A minibinder against DNA helix destabilizing protein

The target, DNA helix destabilizing protein, has the sequence: MAFNIKGRLSFEHIFTPSATEGSEPTFSCSVLMPKGSAEVKKVEAEMMRVATEKWGAKGKEVLARLIKGGKTCLRDGDTKEYDGYAGMDYVTARNPVKPSAFDKNGEETEKADGLIYSGCYVQARIELWAQDNKYGRRINAKLLGVKFEKDGDAFASGSGPAKATDFDVDDEPSDDGKKPWE

The starting design, a helical minibinder of 66 residues, has the sequence: NIFSAAEREQQKRQLMQLMQAGRFDEARALLRSYLRQAGLDEHAPEVPRAGHDPDAILDLKEEYLN

Predicted starting complex, target first:
Amino acid sequence: MAFNIKGRLSFEHIFTPSATEGSEPTFSCSVLMPKGSAEVKKVEAEMMRVATEKWGAKGKEVLARLIKGGKTCLRDGDTKEYDGYAGMDYVTARNPVKPSAFDKNGEETEKADGLIYSGCYVQARIELWAQDNKYGRRINAKLLGVKFEKDGDAFASGSGPAKATDFDVDDEPSDDGKKPWE
Amino acid sequence: NIFSAAEREQQKRQLMQLMQAGRFDEARALLRSYLRQAGLDEHAPEVPRAGHDPDAILDLKEEYLN
């Protein structure tokens, strides 16, 4: 069952997938929510429902082990040394299919509009699913859509492939120019 | 693996610093370097699949280097 969570967006890759040579493209983001909040409780309740559906009477016990082992979509932000994660829990959601993105009025928005960015506040529409295959047991979140709610303090810019800041910006002379030409 | 507890924490911190700065290509290259140092080059093909997903990158480190 798909549902909405409200929180602060982090590690945003909903417009351009996290694609590199030799990897399958996937759209993703993380949503930060204060510990003990109604949003965290919604995710915890849905994790229990999905675990019970998948594993029956063992569902509660299996889910407890998955949480302790870091094998769910909901994780403890205090275990991460990222700006903005202290005192938070977070959900990471992924989809190989591009999720929808909306402004506050429900109209579609694009990366170039600059409205949705890491650090802003959003509603994310997600669907949880229980994985139990040869790669192990997990509770995962499928990312369906993101809606802008309000501005926040931007997290560090830069995402995706190498950028100009990943290389030396060389305006020192190579022989006697103000700007060396490669 | 051959890394001490302090070294494993420093590796995690270095990866997180790169990823929050958006430097995912460098984070993946660093993770591959850690795998090579540990004699685990056979797992290097899994690293590109993590892309720009910080949890995927850290989960790979946890699985093989912890």

The site consists mostly of loops, together with several strand residues. The binder's first helix lies along target residues Thr79 to Asp83, meeting them through Lys12, Arg13, Met16 and Gln20. Binder Phe24 and Pro54 rest on target Phe11, while binder Arg49 and His52 reach target Ser23, His13 and Ser18. Binder Asp53 pairs with target Arg94, and the fourth helix sets Asp55, Leu58 and Asp59 against target Arg75, Lys80, Tyr90 and Thr92.

All structures here are computed, and every statement about binding is a prediction drawn from a modeled interface, not a measurement. Each trial mutates the best binder so far, called the parent sequence, and is compared with it.

Trial 1 introduces p.Met19Ile, and predicted binding is about the same. In the first helix, Met19 only grazes target Phe11 and Tyr82, whereas the branched isoleucine settles against both rings. Elsewhere, binder Lys12 and His52 lose their hydrogen bonds to target Thr79 and His13, and binder Gln20 no longer packs against target Asp83. The gains and losses may cancel. The mutation is not kept.

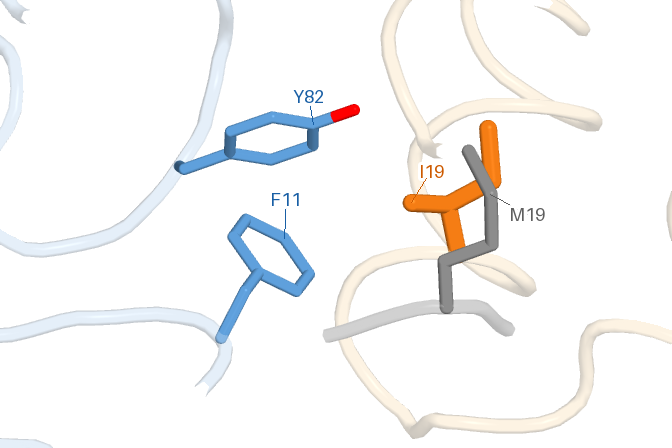
The p.Met19Ile site is shown with the old side chain in gray, the new one in orange, and target Phe11 and Tyr82 in blue. Here and below, any dashes link polar atoms that lie close in one sampled model; a bond that most other predictions lack is treated as absent in the text.

Trial 2 combines p.Arg23Tyr with p.His52Phe, and the variant is predicted to bind far more weakly. Both positions lie in binder loops. Arg23 has no consistent partner in the parent sequence, but His52 lies against target His13 and Ser18 and hydrogen bonds to His13 through its backbone. A nonpolar ring may suit this polar patch poorly, although the variant cannot be placed reliably and the two effects cannot be separated. Both mutations are dropped.

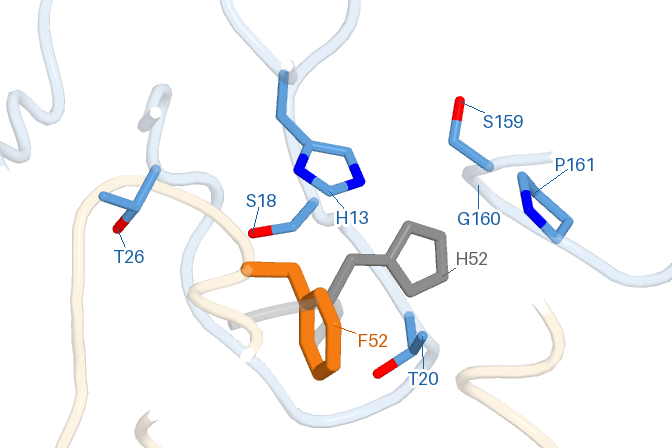
The p.His52Phe mutation is overlaid on the earlier design's pose, near target His13, Ser18 and Thr20.

Trial 3 makes p.His52Asp, which leaves predicted binding essentially unchanged. Aspartate preserves the contacts with target His13 and Ser18, including the backbone hydrogen bond, and binder Arg13 adds packing against target Glu81. The imidazole ring therefore seems dispensable for these contacts. With nothing clearly gained, the parent sequence keeps histidine.

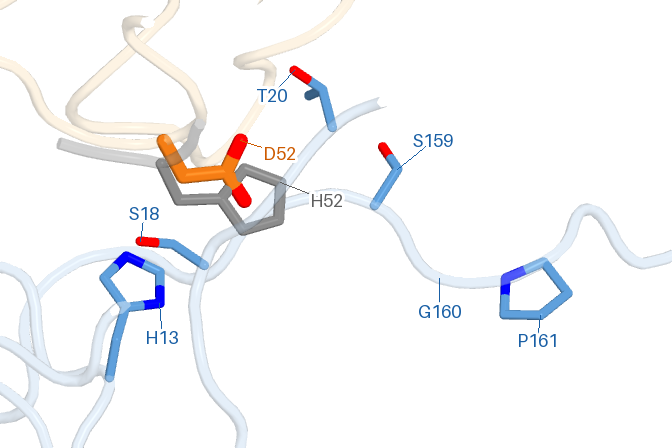
The p.His52Asp mutation appears with target His13, Ser18, Thr20 and Ser159 to Pro161.

In trial 4, p.Pro48Asn and p.Leu58Asp together give a design that is predicted to bind more weakly. Pro48, in the third helix, only brushes target Thr20 and Glu21, while Leu58, in the fourth, leans on target Lys80. Aspartate could in principle attract that lysine, but it offers little surface to the lysine's hydrocarbon stem. Lost packing is thus a possible cause, though no dependable model of the complex shows which mutation is responsible. Neither is retained.

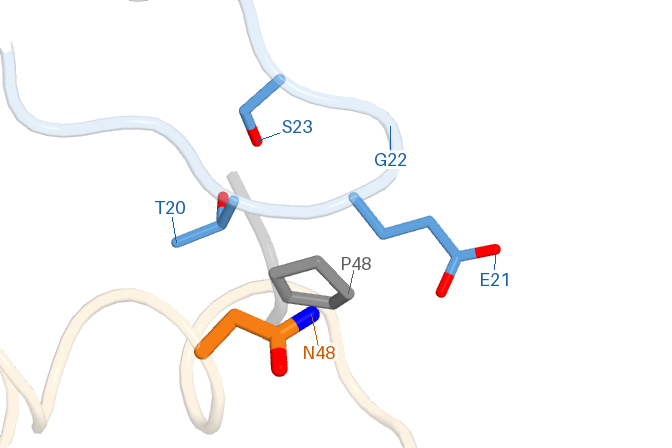
The p.Pro48Asn mutation is drawn beside target Thr20, Glu21, Gly22 and Ser23.

Trial 5 tests p.Asp55Phe, and predicted binding is far weaker. In the fourth helix, Asp55 forms a salt bridge with target Arg75, hydrogen bonds to target Tyr90 and Thr92, and packs against the arginine and tyrosine. Phenylalanine has neither the charge nor the oxygen atoms for those polar bonds, and it is much bulkier. This probably explains why the variant finds no convincing placement. It is set aside.

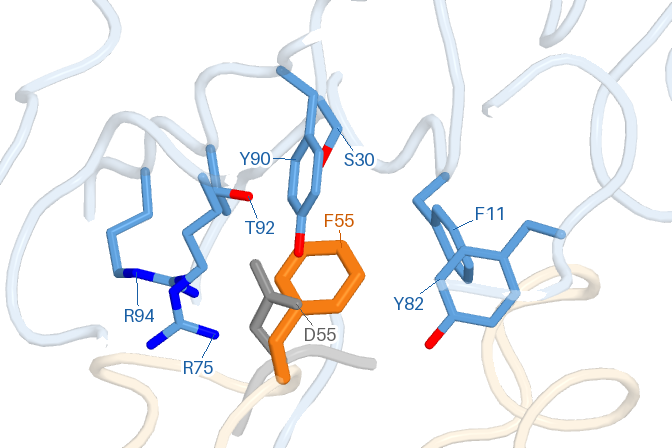
The p.Asp55Phe mutation is shown among target residues including Arg75, Tyr90, Thr92 and Arg94.

Trial 6 places p.Asp55Glu at the same position, and this variant is also predicted to bind far more weakly. Glutamate keeps the negative charge but carries it one methylene group farther out. Its contacts cannot be assigned with confidence, yet the result suggests that target Arg75 and Tyr90 need the carboxylate at a particular distance from the binder helix. Asp55 stays.

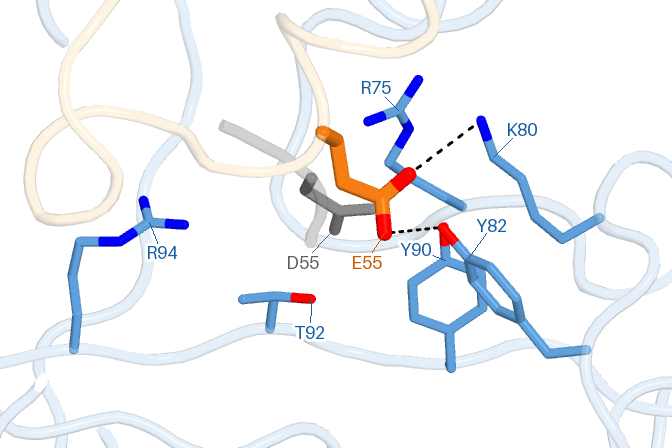
Target Arg75, Lys80, Tyr82, Tyr90, Thr92 and Arg94 surround the p.Asp55Glu mutation.

With p.Gln20Arg, in trial 7, predicted binding weakens sharply. Gln20 extends from the first helix across target Tyr82 and Asp83 and hydrogen bonds to the Asp83 backbone. An arginine near an aspartate might look complementary, but the existing bond is to the main chain and presumably depends on the reach and shape of the amide. The variant has no reliable bound arrangement, and the parent sequence stands.

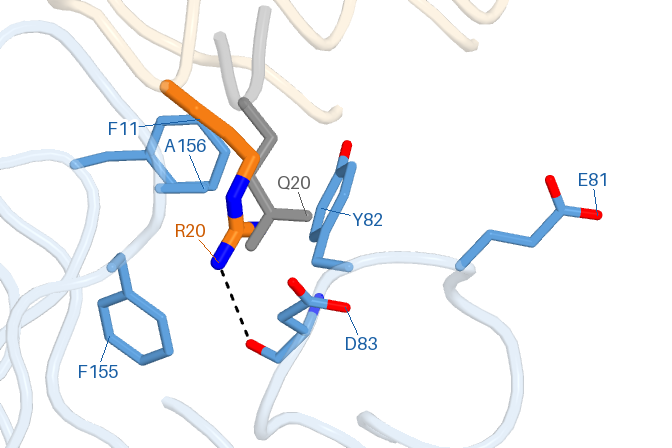
The p.Gln20Arg mutation is seen with target Phe11, Glu81, Tyr82 and Asp83.

Trial 8 pairs p.Met19His with p.Pro48Asn, and the design is predicted to bind more tightly. Glancing contacts become fuller ones, with His19 against target Phe11 and Asn48 against target Glu21. The backbones of binder Arg49 and Pro54 gain hydrogen bonds to target Thr20 and Tyr82, respectively, and Pro54 also meets target Ser30, although binder Asp55 loses its bond to target Thr92. Histidine offers a flat ring to an aromatic partner, and removing proline may let the nearby backbone adjust, but neither mutation can be credited alone. Both enter the parent sequence.

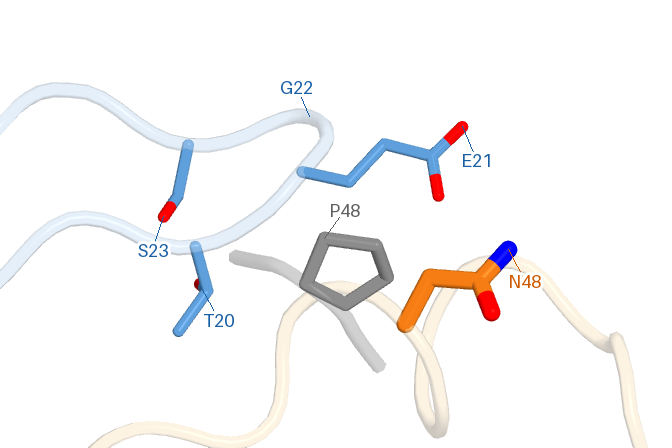
The p.Pro48Asn mutation is shown next to the target loop from Thr20 to Ser23.

Trial 9 applies p.Asn48Thr and p.Asp55Leu, with much weaker binding predicted. In the parent sequence, Asn48 touches target Glu21, and Asp55 now forms salt bridges with target Lys80 as well as Arg75 while still bonding to Tyr90. Leucine branches much as aspartate does but can supply none of these polar interactions. Given the earlier results at position 55, it is the likelier cause, though the complex is too uncertain to exclude a role for threonine. The pair is discarded.

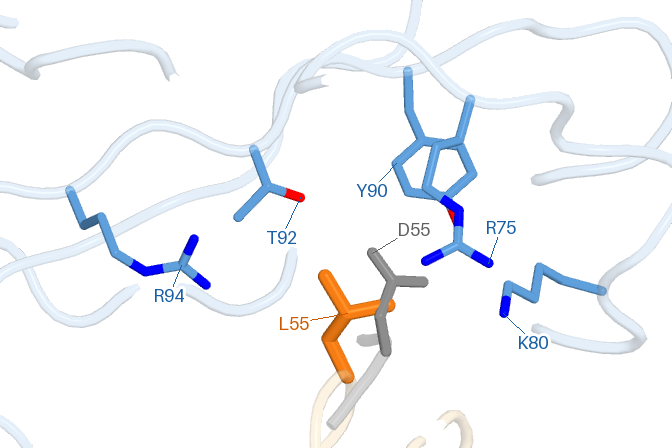
The p.Asp55Leu mutation is superimposed on the earlier design's pose, with target Arg75, Lys80, Tyr90, Thr92 and Arg94.

Trial 10 introduces p.Met16Gln, which is predicted to tighten binding. Met16, in the first helix, lies across target Lys80, Glu81 and Tyr82. Glutamine is similar in length and preserves that packing, while adding a hydrogen bond to the Glu81 backbone. Loops often leave main-chain groups available to a polar partner, so this bond is a plausible source of the gain. Gln16 is carried forward.

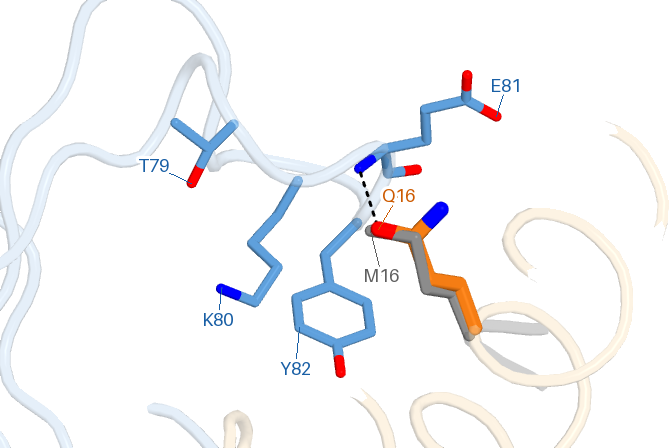
The p.Met16Gln mutation lies alongside target Thr79, Lys80, Glu81 and Tyr82.

In trial 11, the p.Leu58Glu variant is predicted to bind far more weakly. The leucine that rests on target Lys80 gives way to a carboxylate, and no trustworthy complex emerges. Together with the aspartate of trial 4, this suggests that the position favors nonpolar contact over another negative charge, perhaps because binder Asp55 and Asp59 are already close by. Leu58 remains.

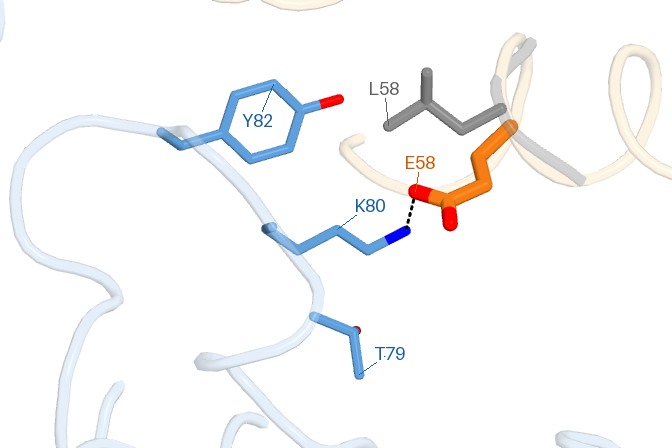
The p.Leu58Glu mutation is drawn with target Thr79, Lys80 and Tyr82.

Trial 12 combines p.Gln16Asn and p.Asp55Lys, and predicted binding falls steeply. Asparagine may be too short to reach the backbone of target Glu81 as Gln16 does. Lysine puts a positive charge where Asp55 pairs with target Arg75 and Lys80, inviting repulsion. The charge reversal could be sufficient, but the mutations are not separated and the variant's position on the target is unresolved. Neither is adopted.

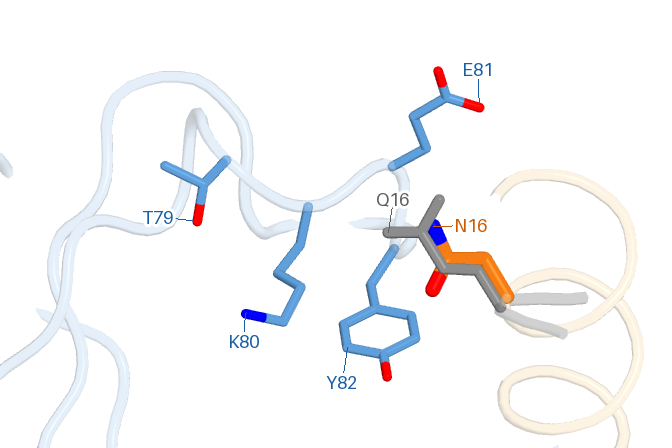
The p.Gln16Asn mutation is laid over the earlier design's pose, beside target Thr79 to Tyr82.

Trial 13 makes p.Gln17Arg, and the design is predicted to bind more tightly. Neither glutamine nor arginine at this first-helix position keeps in contact with the target. Nearby, however, binder His19 gains packing against target Tyr82, and binder Gln20 against target Phe11. The effect may be indirect, through the seating of the helix, but the contacts do not reveal how arginine produces it. Arg17 joins the parent sequence.

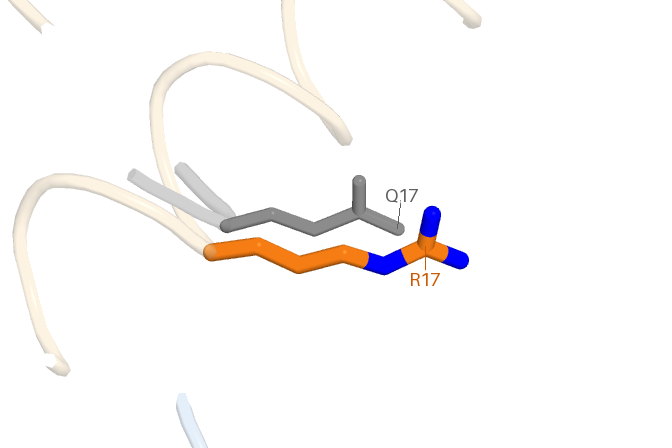
The p.Gln17Arg mutation is shown with no target residue close enough to be drawn.

Trial 14 tests p.His52Asn, and far weaker binding is predicted. His52 sits against target His13 and Ser18, whereas asparagine leaves both for Thr20. Packing is also lost farther away, between binder Gln16 and target Lys80, binder Gln20 and target Phe11, and binder Leu58 and target Tyr82. This loop may therefore help to seat the whole binder. Size alone is no explanation, since the similarly sized aspartate is tolerated in an earlier parent sequence. His52 is kept.

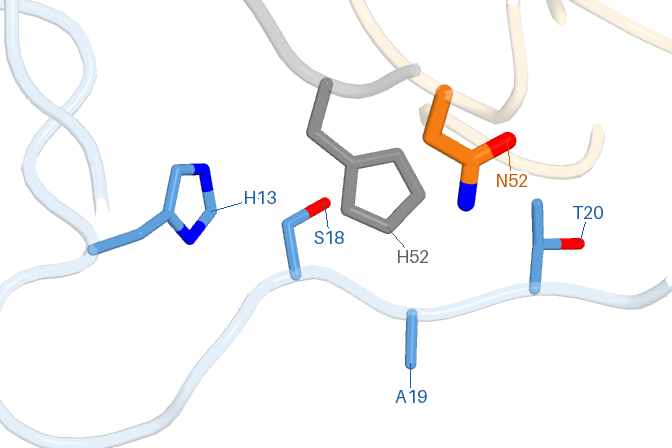
The p.His52Asn mutation appears beside target His13, Ser18, Ala19 and Thr20.

Trial 15 brings together p.Asn48Leu and p.His52Leu, and the variant is predicted to bind far more weakly. Asn48 meets target Glu21, and His52 meets target His13 and Ser18, so both mutations put hydrocarbon where the partners are polar. That mismatch is a reasonable inference, but the variant has no credible placement and the loss cannot be divided between the mutations. The parent sequence is unchanged.

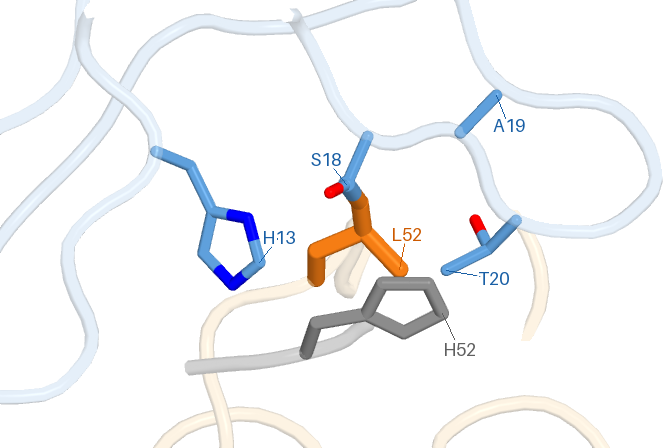
The p.His52Leu mutation is overlaid on the earlier design's pose, with target His13, Ser18, Ala19 and Thr20.

The best design overall is that of trial 13, which carries p.Met16Gln, p.Gln17Arg, p.Met19His and p.Pro48Asn. Its interface is modeled with confidence, and it is predicted to bind far more tightly than the starting design.

Its sequence is: NIFSAAEREQQKRQLQRLHQAGRFDEARALLRSYLRQAGLDEHAPEVNRAGHDPDAILDLKEEYLN

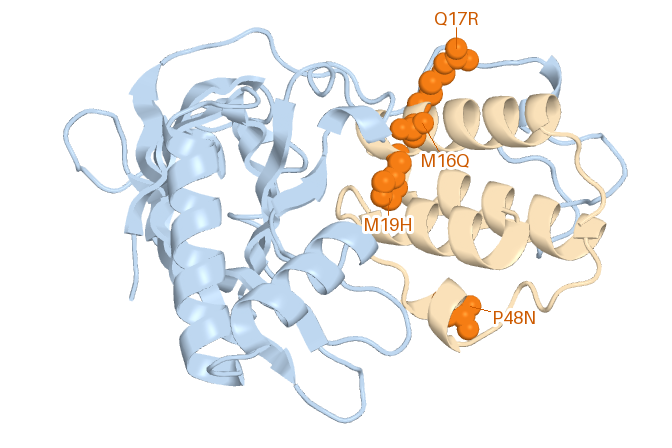
The whole final complex is shown with the target in pale blue, the binder in pale orange, and side chains that differ from the start as orange spheres.

Against this target, the predictions favor a short acidic side chain at binder position 55, where aspartate engages target Arg75, Lys80 and Tyr90, and a nonpolar leucine at 58 against target Lys80 and Tyr82. They favor glutamines at binder positions 16 and 20, which pack along the target loop and bond to the backbone of Glu81 and Asp83. Binder position 52 does best with a residue that stays against target His13 and Ser18, as histidine does and as aspartate does in the starting design. Binder His19, on target Phe11 and Tyr82, and Asn48, on target Glu21, are favored as a pair, and binder Arg17 appears to help indirectly.

The predictions disfavor replacing binder Asp55, even with glutamate, and placing an acid at 58, arginine at 20 or asparagine at 52. Nonpolar residues at 52 also look unfavorable, although that evidence comes only from paired mutations. At this site, adding a charge opposite to that of a nearby target residue appears to be a poor trade for a side chain that already fits.